Nanobody variants against a DUF7660 protein

The target was a DUF7660 domain-containing protein from Nonomuraea glycinis: MDLVTDTERIVTREDLANFVAALAAAADSPEVDEWENNNLPRFLDGLSGWLYGMRGYFVNQGLNEPEQPSWKLVGEMLAAATLYE

The starting nanobody, numbered sequentially rather than by an antibody scheme: QVQLVESGGGPVEAGGSLRLSCAASGRTSGIFYMAWFRQAPGKEREFLSVLFRIPGSTSIADSVKGRFTMSRDPAKITVYLQMNGLKPEDTAVYYCAARRDPFSDGIPPPDEYDDWGQGTQVTVSS

Predicted structure:
Amino acid sequence: MDLVTDTERIVTREDLANFVAALAAAADSPEVDEWENNNLPRFLDGLSGWLYGMRGYFVNQGLNEPEQPSWKLVGEMLAAATLYE
Amino acid sequence: QVQLVESGGGPVEAGGSLRLSCAASGRTSGIFYMAWFRQAPGKEREFLSVLFRIPGSTSIADSVKGRFTMSRDPAKITVYLQMNGLKPEDTAVYYCAARRDPFSDGIPPPDEYDDWGQGTQVTVSS
Repeated sequence: MDLVTDTERIVTREDLANFVAALAAAADSPEVDEWENNNLPRFLDGLSGWLYGMRGYFVNQGLNEPEQPSWKLVGEMLAAATLYE
Repeated sequence: QVQLVESGGGPVEAGGSLRLSCAASGRTSGIFYMAWFRQAPGKEREFLSVLFRIPGSTSIADSVKGRFTMSRDPAKITVYLQMNGLKPEDTAVYYCAARRDPFSDGIPPPDEYDDWGQGTQVTVSS
């Protein structure tokens, strides 16, 4: 299950594409039942909620919220969208 | 509810090493923080380390930096605490804790964790 939250290795656009493909495979498998947000409306709602509040999560790590998203940040928010309710 | 089960504690000689594990089960999908604390007899719980589930980064307390390292199993919600160079003052009950809400003011203090394990005893002899 937690492989879809392993975003540390995302650096390039291709890394992100591979990560998203893994999310799609997980969504099409029994693994999706372990997601908090396992359908499109809930996933989009989770993504929206994360985008509104994610600054605090960066600050807790000692980081600043970036002005522009990296490929890694896009992967992180997609991973969060599967879990954040 | 989430159940947290610590393991890997026990007696060890000074200078030795132990690796603690914390396995989470139950409704784990919403967990964003997993942390290690310890409590020596007659003292308050002491923060040791925290893992941020996304992206998997960790922060570790200055008091144990260089000796303790936190990590996770990338395939499941299990975190580890590797303890090297153990000293008698490391004797304590070690606890794993989990928190769902990612959006807190700073790293969560003990009263902001939702679930706690029962603890595992580490006893370091001189």

All structures and binding effects here were computed, and none was measured.

The first variant, G56Y, replaced a CDR2 glycine that grazed the target's E8. It came out far behind the starting design in the prediction. No reliable pose emerged, perhaps because the loop needed glycine's flexibility or had no room for a ring.

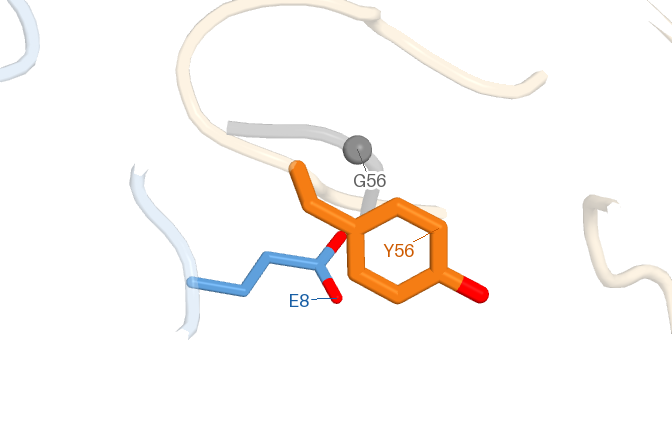
G56Y near target E8, with the old side chain gray, the new one orange and target residues blue. Dashes in these pictures mark polar contacts in a single prediction; the description keeps to bonds found in a majority of the models.

T28G and I31F changed two CDR1 residues that had no stable target contact. This variant was a better predicted binder and became the incumbent. G28 only brushed target E36, F31 made no lasting contact, and the binder's R27 and S29 lost their bonds to E36. The contacts did not explain the gain.

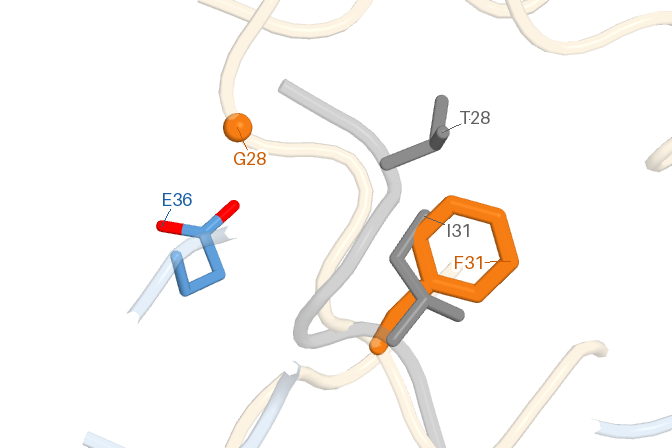
T28G and I31F near target E36, with the old binder laid onto the new pose.

In CDR3, P102T replaced a proline resting against the target's W50, Y57 and Y84, while D105A replaced an aspartate skimming target N60. The pair fell far behind in the prediction, with no dependable pose. Proline may have stiffened the loop while offering the aromatic rings a nonpolar surface, though neither replacement was tested alone.

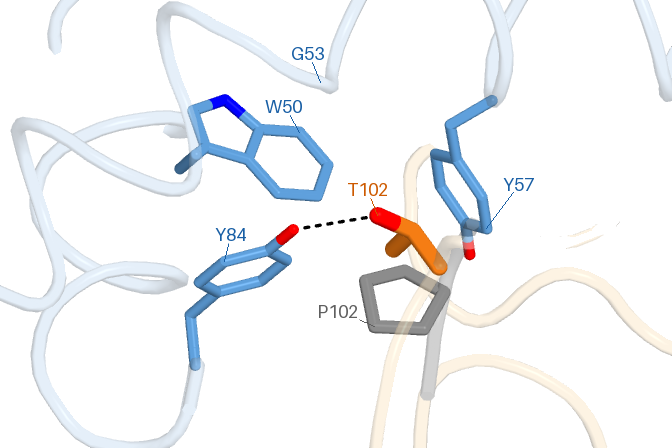
P102T with target W50, G53, Y57 and Y84.

S29I came with R53N. The serine lightly touched target E36 and L83; the CDR2 arginine formed a salt bridge with target D2, lay against V4 and made a backbone hydrogen bond to Y57. The result was a much poorer predicted binder. I29 found no stable contact and N53 kept only the backbone bond, so losing the charge pair was a plausible cost.

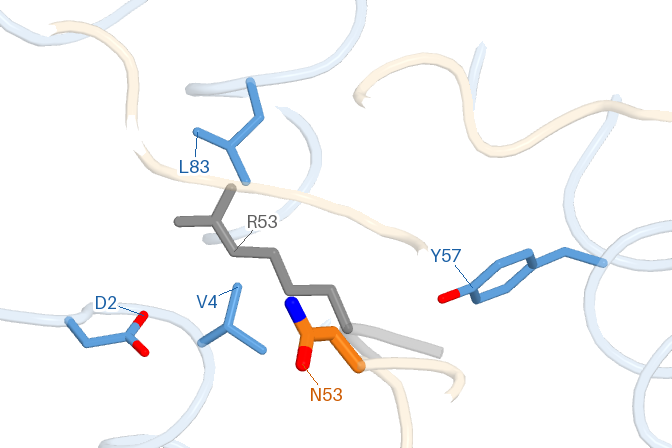
R53N with target D2, V4, Y57 and L83.

The next variant combined S57R, at a CDR2 serine hydrogen-bonded to target Q61, with D105A, at the aspartate near target N60. It came out ahead in the prediction, and both replacements were kept. R57 preserved the bond and reached target L63, while A105 still skimmed N60. Adding a positive charge and removing a negative one may have suited this acidic target. The result also cast suspicion on P102T in the earlier pairing.

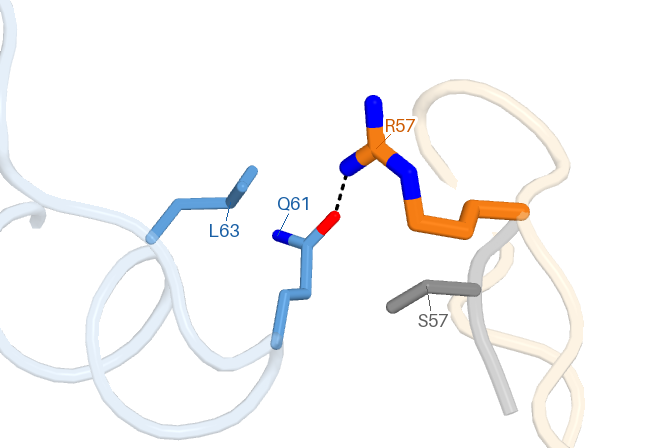
S57R with target Q61 and L63.

P55S replaced a CDR2 proline in marginal contact with the target's E8, Q61 and E76. A better predicted binder resulted, and it took over as incumbent. The serine hydrogen-bonded to target Q61 and, through the backbone, to Y57, while the neighboring I54 gained contact with target W50 and Y57. The added bonds and resettled loop probably helped.

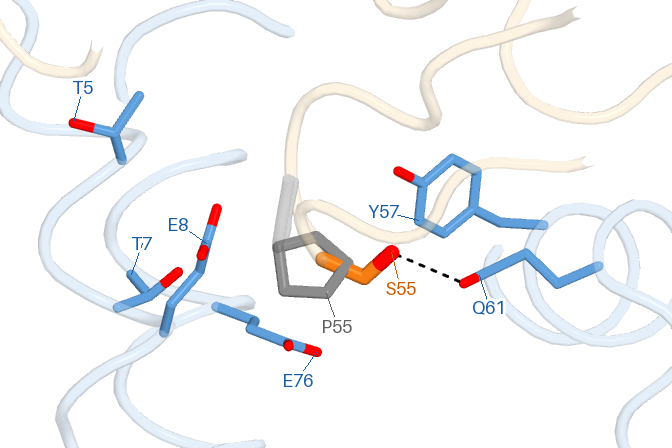
P55S with target residues including E8, Y57, Q61 and E76.

I54L, R99T and A105G arrived together. The CDR2 isoleucine nestled among the target's W50, Y57, E76, A79 and A80, with backbone bonds to T7 and Y57, whereas both CDR3 residues only grazed target N60. In the prediction, this variant trailed by a wide margin. G105 gained a backbone bond to N60 and T99 lost touch. L54 reached target V4 but gave up T7, E76, A79 and A80, suggesting that leucine branched in the wrong place for this site.

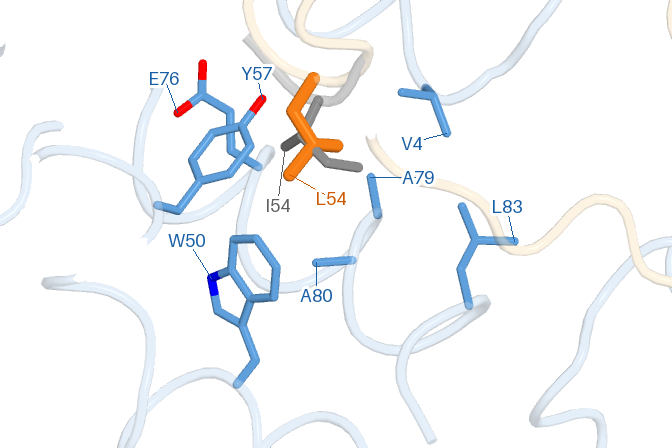
I54L with target residues including V4, W50, E76, A79 and A80.

Another variant paired I54L, at that same enclosed isoleucine, with G30R, at a CDR1 glycine brushing target E36 and L83. It was a far poorer predicted binder. R30 formed a salt bridge with E36, but S29 lost its backbone bond there, and L54 shed the same contacts as before. Leucine was the common suspect, although it was never isolated.

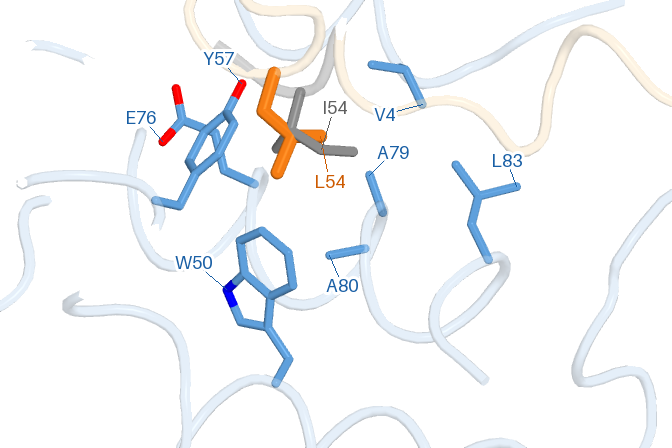
I54L with target residues including W50, Y57, A79 and A80.

G56L changed the binder's glycine near target E8, and F103N changed a CDR3 phenylalanine lying against the target's W50, G53, M54, Y57 and Y84. Together they landed far behind in the prediction, without a trustworthy pose. Either crowding CDR2 or putting a small amide on that largely nonpolar patch could have been responsible.

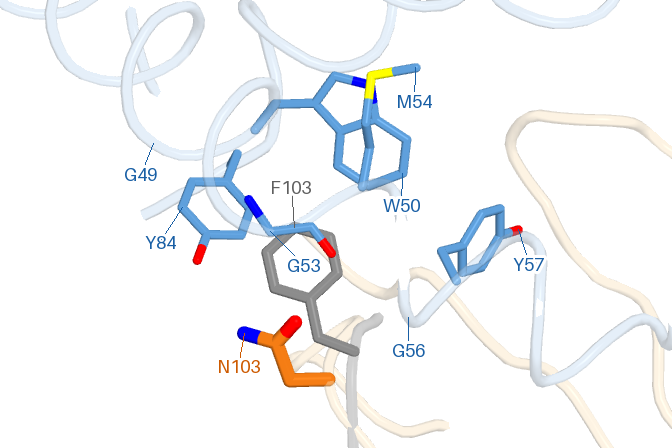
F103N with target residues including W50, G53, M54, Y57 and Y84.

G28R, S29G and F52L altered a glycine grazing target E36, a serine with a backbone bond to E36, and a CDR2 ring set against target Y57, N60 and Q61. This made for a much poorer predicted binder. R28 found no stable partner, G29 lost the bond, and L52 left N60 for target F58 and L63. The bonds from the binder's Y33 to N60, R53 to D2 and S55 to Q61 also vanished, which suggested a wider disturbance.

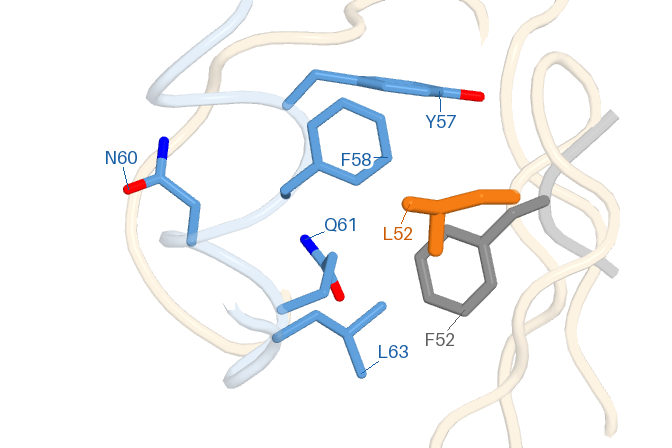
F52L with target Y57, F58, N60, Q61 and L63.

G28A, R53Y and F103I replaced the glycine near target E36, the arginine paired with target D2 and the ring on the target's aromatic patch. The variant came out far behind in the prediction. No pose was reliable, and with both a charge pair and a broad ring contact at stake, no single replacement could be blamed.

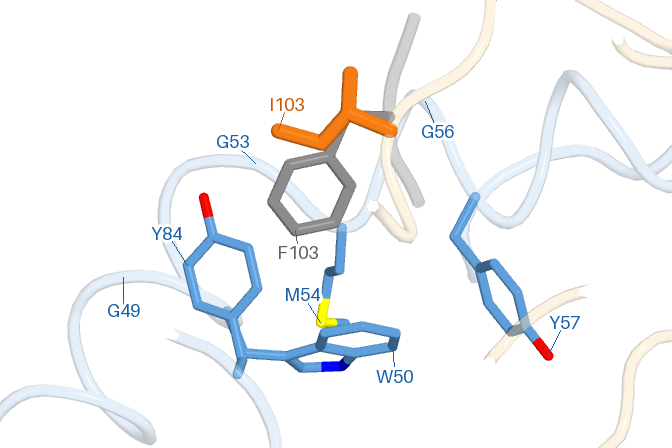
F103I with target residues including W50, Y57 and Y84, with the variant laid onto the earlier design's pose.

S55L and G56N changed the serine bonded to target Y57 and Q61 and the glycine beside target E8. The pair gave a poorer predicted binder. L55 touched target F58 and E76 but lost both bonds. N56 hydrogen-bonded to E8, while the binder's framework R72 lost its salt bridge to that residue. The new contacts apparently did not repay the losses.

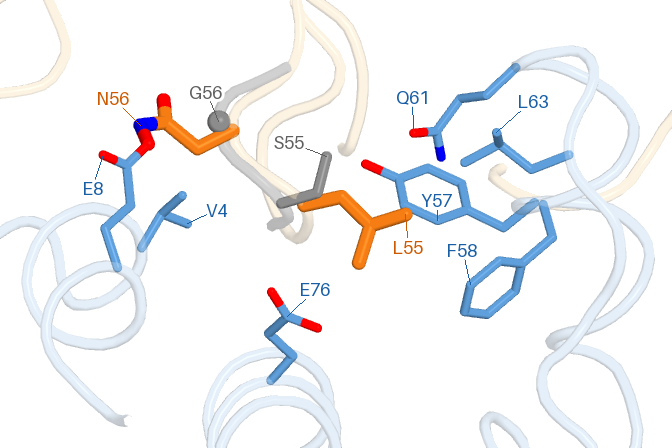
S55L and G56N with target residues including E8, F58, Q61 and E76.

S55R replaced the same doubly bonded serine, alongside R57Y at the arginine touching target Q61 and L63. The prediction put this variant far behind. R55 bonded to Q61 and formed a salt bridge with target E76, yet the new tyrosine lost the Q61 bond and L63 contact, and I54 left target W50. Two bulky residues may have displaced the loop.

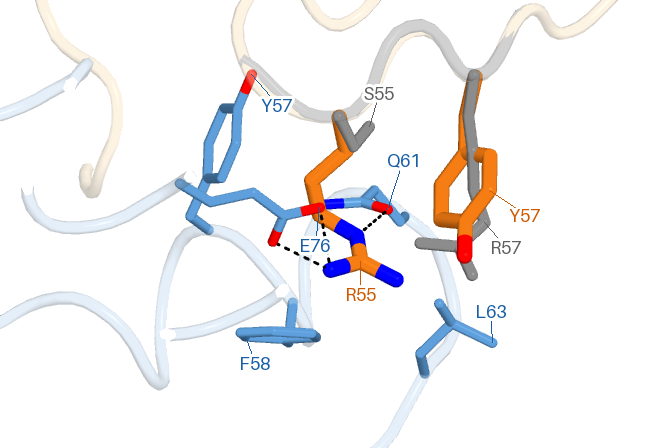
S55R and R57Y with target Y57, F58, Q61, L63 and E76.

F31Q replaced a CDR1 ring that only brushed target L83. It proved a far poorer predicted binder, with no dependable pose. So faint a contact could not explain this; the ring may have supported the loop's own shape.

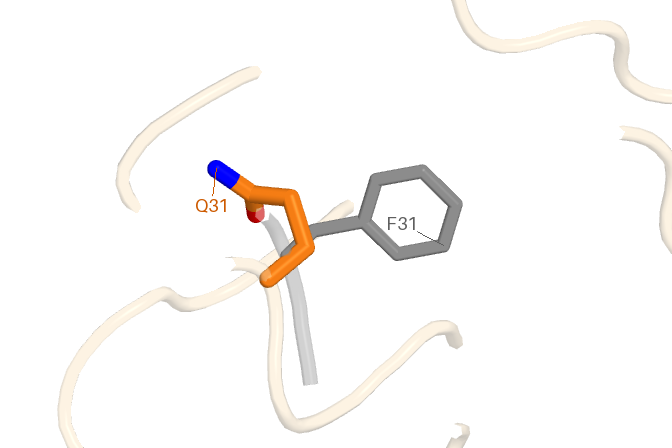
F31Q, with no target residue close enough to be drawn.

S29R, S55P and I107V changed the serine bonded to target E36, the serine bonded to target Y57 and Q61, and a CDR3 isoleucine against target N60. This variant moved ahead in the prediction and became the incumbent. R29 hovered near target E34, E36 and L83, and V107 kept the N60 contact. The restored proline now lay against target T7 and E8, with backbone-to-backbone bonds to both. That pairing may have helped, but serine had earlier outperformed proline, so the benefit probably depended on the accompanying replacements.

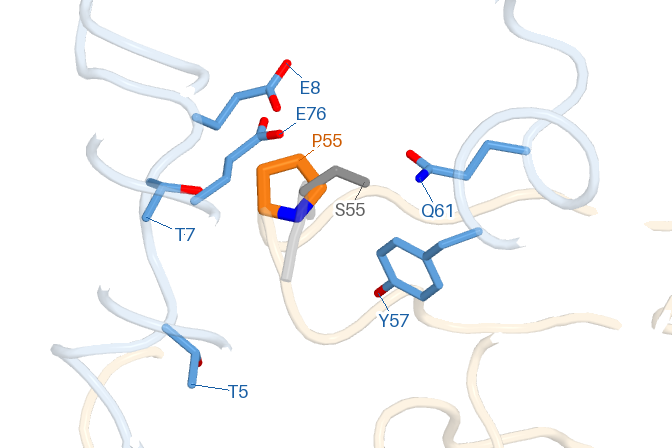
S55P with target residues including T7, E8, Y57 and Q61.

F103S, on its own, removed the ring contacting the target's W50, G53, M54, Y57 and Y84. It came out behind in the prediction. Serine only skimmed the patch and no longer reached W50 or M54, so lost nonpolar packing was the likely cause.

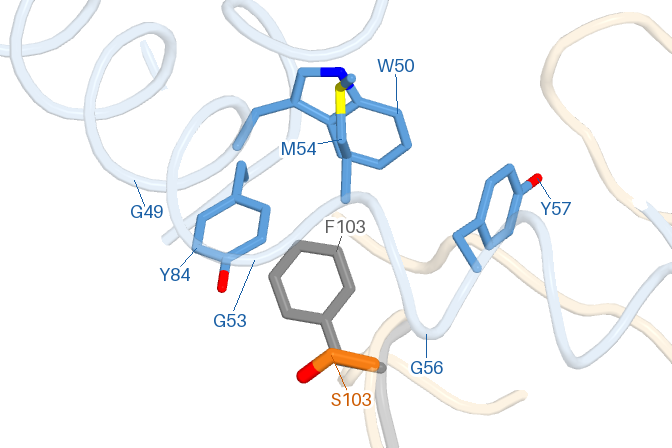
F103S with target residues including W50, M54, Y57 and Y84.

R53W, R100K and S104D replaced the arginine bonded to target D2, T5 and Y57, a CDR3 arginine without stable target contact, and a serine with a backbone bond to target N60. The variant was a much poorer predicted binder and had no reliable pose. Removing a positive charge and adding a negative one may both have hurt against this acidic protein.

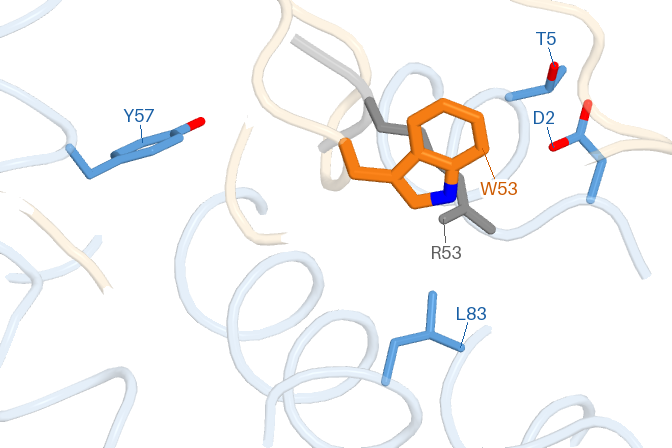
R53W with target D2, T5, Y57 and L83.

G30A, at the glycine grazing target E36 and L83, was combined with F103S, at the ring on the aromatic patch. They finished behind the incumbent in the prediction. A30 rested against E36 and S103 hydrogen-bonded to the backbone of target G53, but neither seemed to make up for the missing ring.

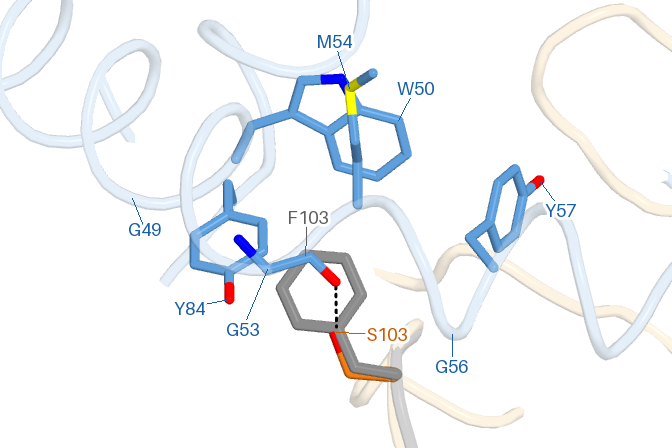
F103S with target residues including W50, G53, Y57 and Y84.

The best design carried T28G, S29R, I31F, S57R, D105A and I107V, with proline back at position 55. It was a far better predicted binder than the start, with a confidently modelled interface: QVQLVESGGGPVEAGGSLRLSCAASGRGRGFFYMAWFRQAPGKEREFLSVLFRIPGRTSIADSVKGRFTMSRDPAKITVYLQMNGLKPEDTAVYYCAARRDPFSAGVPPPDEYDDWGQGTQVTVSS

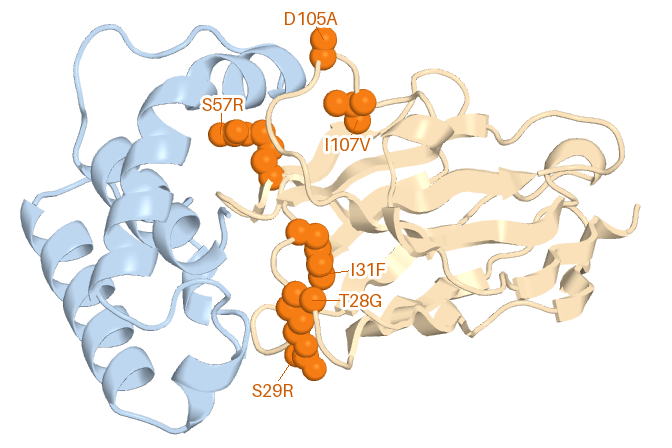
The final complex, with the target pale blue, the binder pale orange and side chains that differ from the start as orange spheres.

The predictions favored covering the target's W50, Y57 and Y84 with the binder's nonpolar F32, P102 and F103, and fitting isoleucine at binder position 54 against target A79 and A80. They favored arginines facing the acidic N-terminal stretch: in the final model, R53 paired with D2, R72 with D2 and D6, and R57 with E8. Target N60 and Q61 were met by the rings of F52 and Y33 and by hydrogen bonds from Y33, R57 and the CDR3 backbone.

Within the binder, the predictions also favored glycine at 56, phenylalanine at 31, and serine or proline at 55, depending on context. The clearest things to avoid were tyrosine at 56, glutamine at 31 and serine at 103, each tested alone. Variants that replaced R53 or I54, or put a large residue at 55, also fell behind, though always alongside other replacements, and an extra salt bridge did not by itself guarantee a better predicted binder.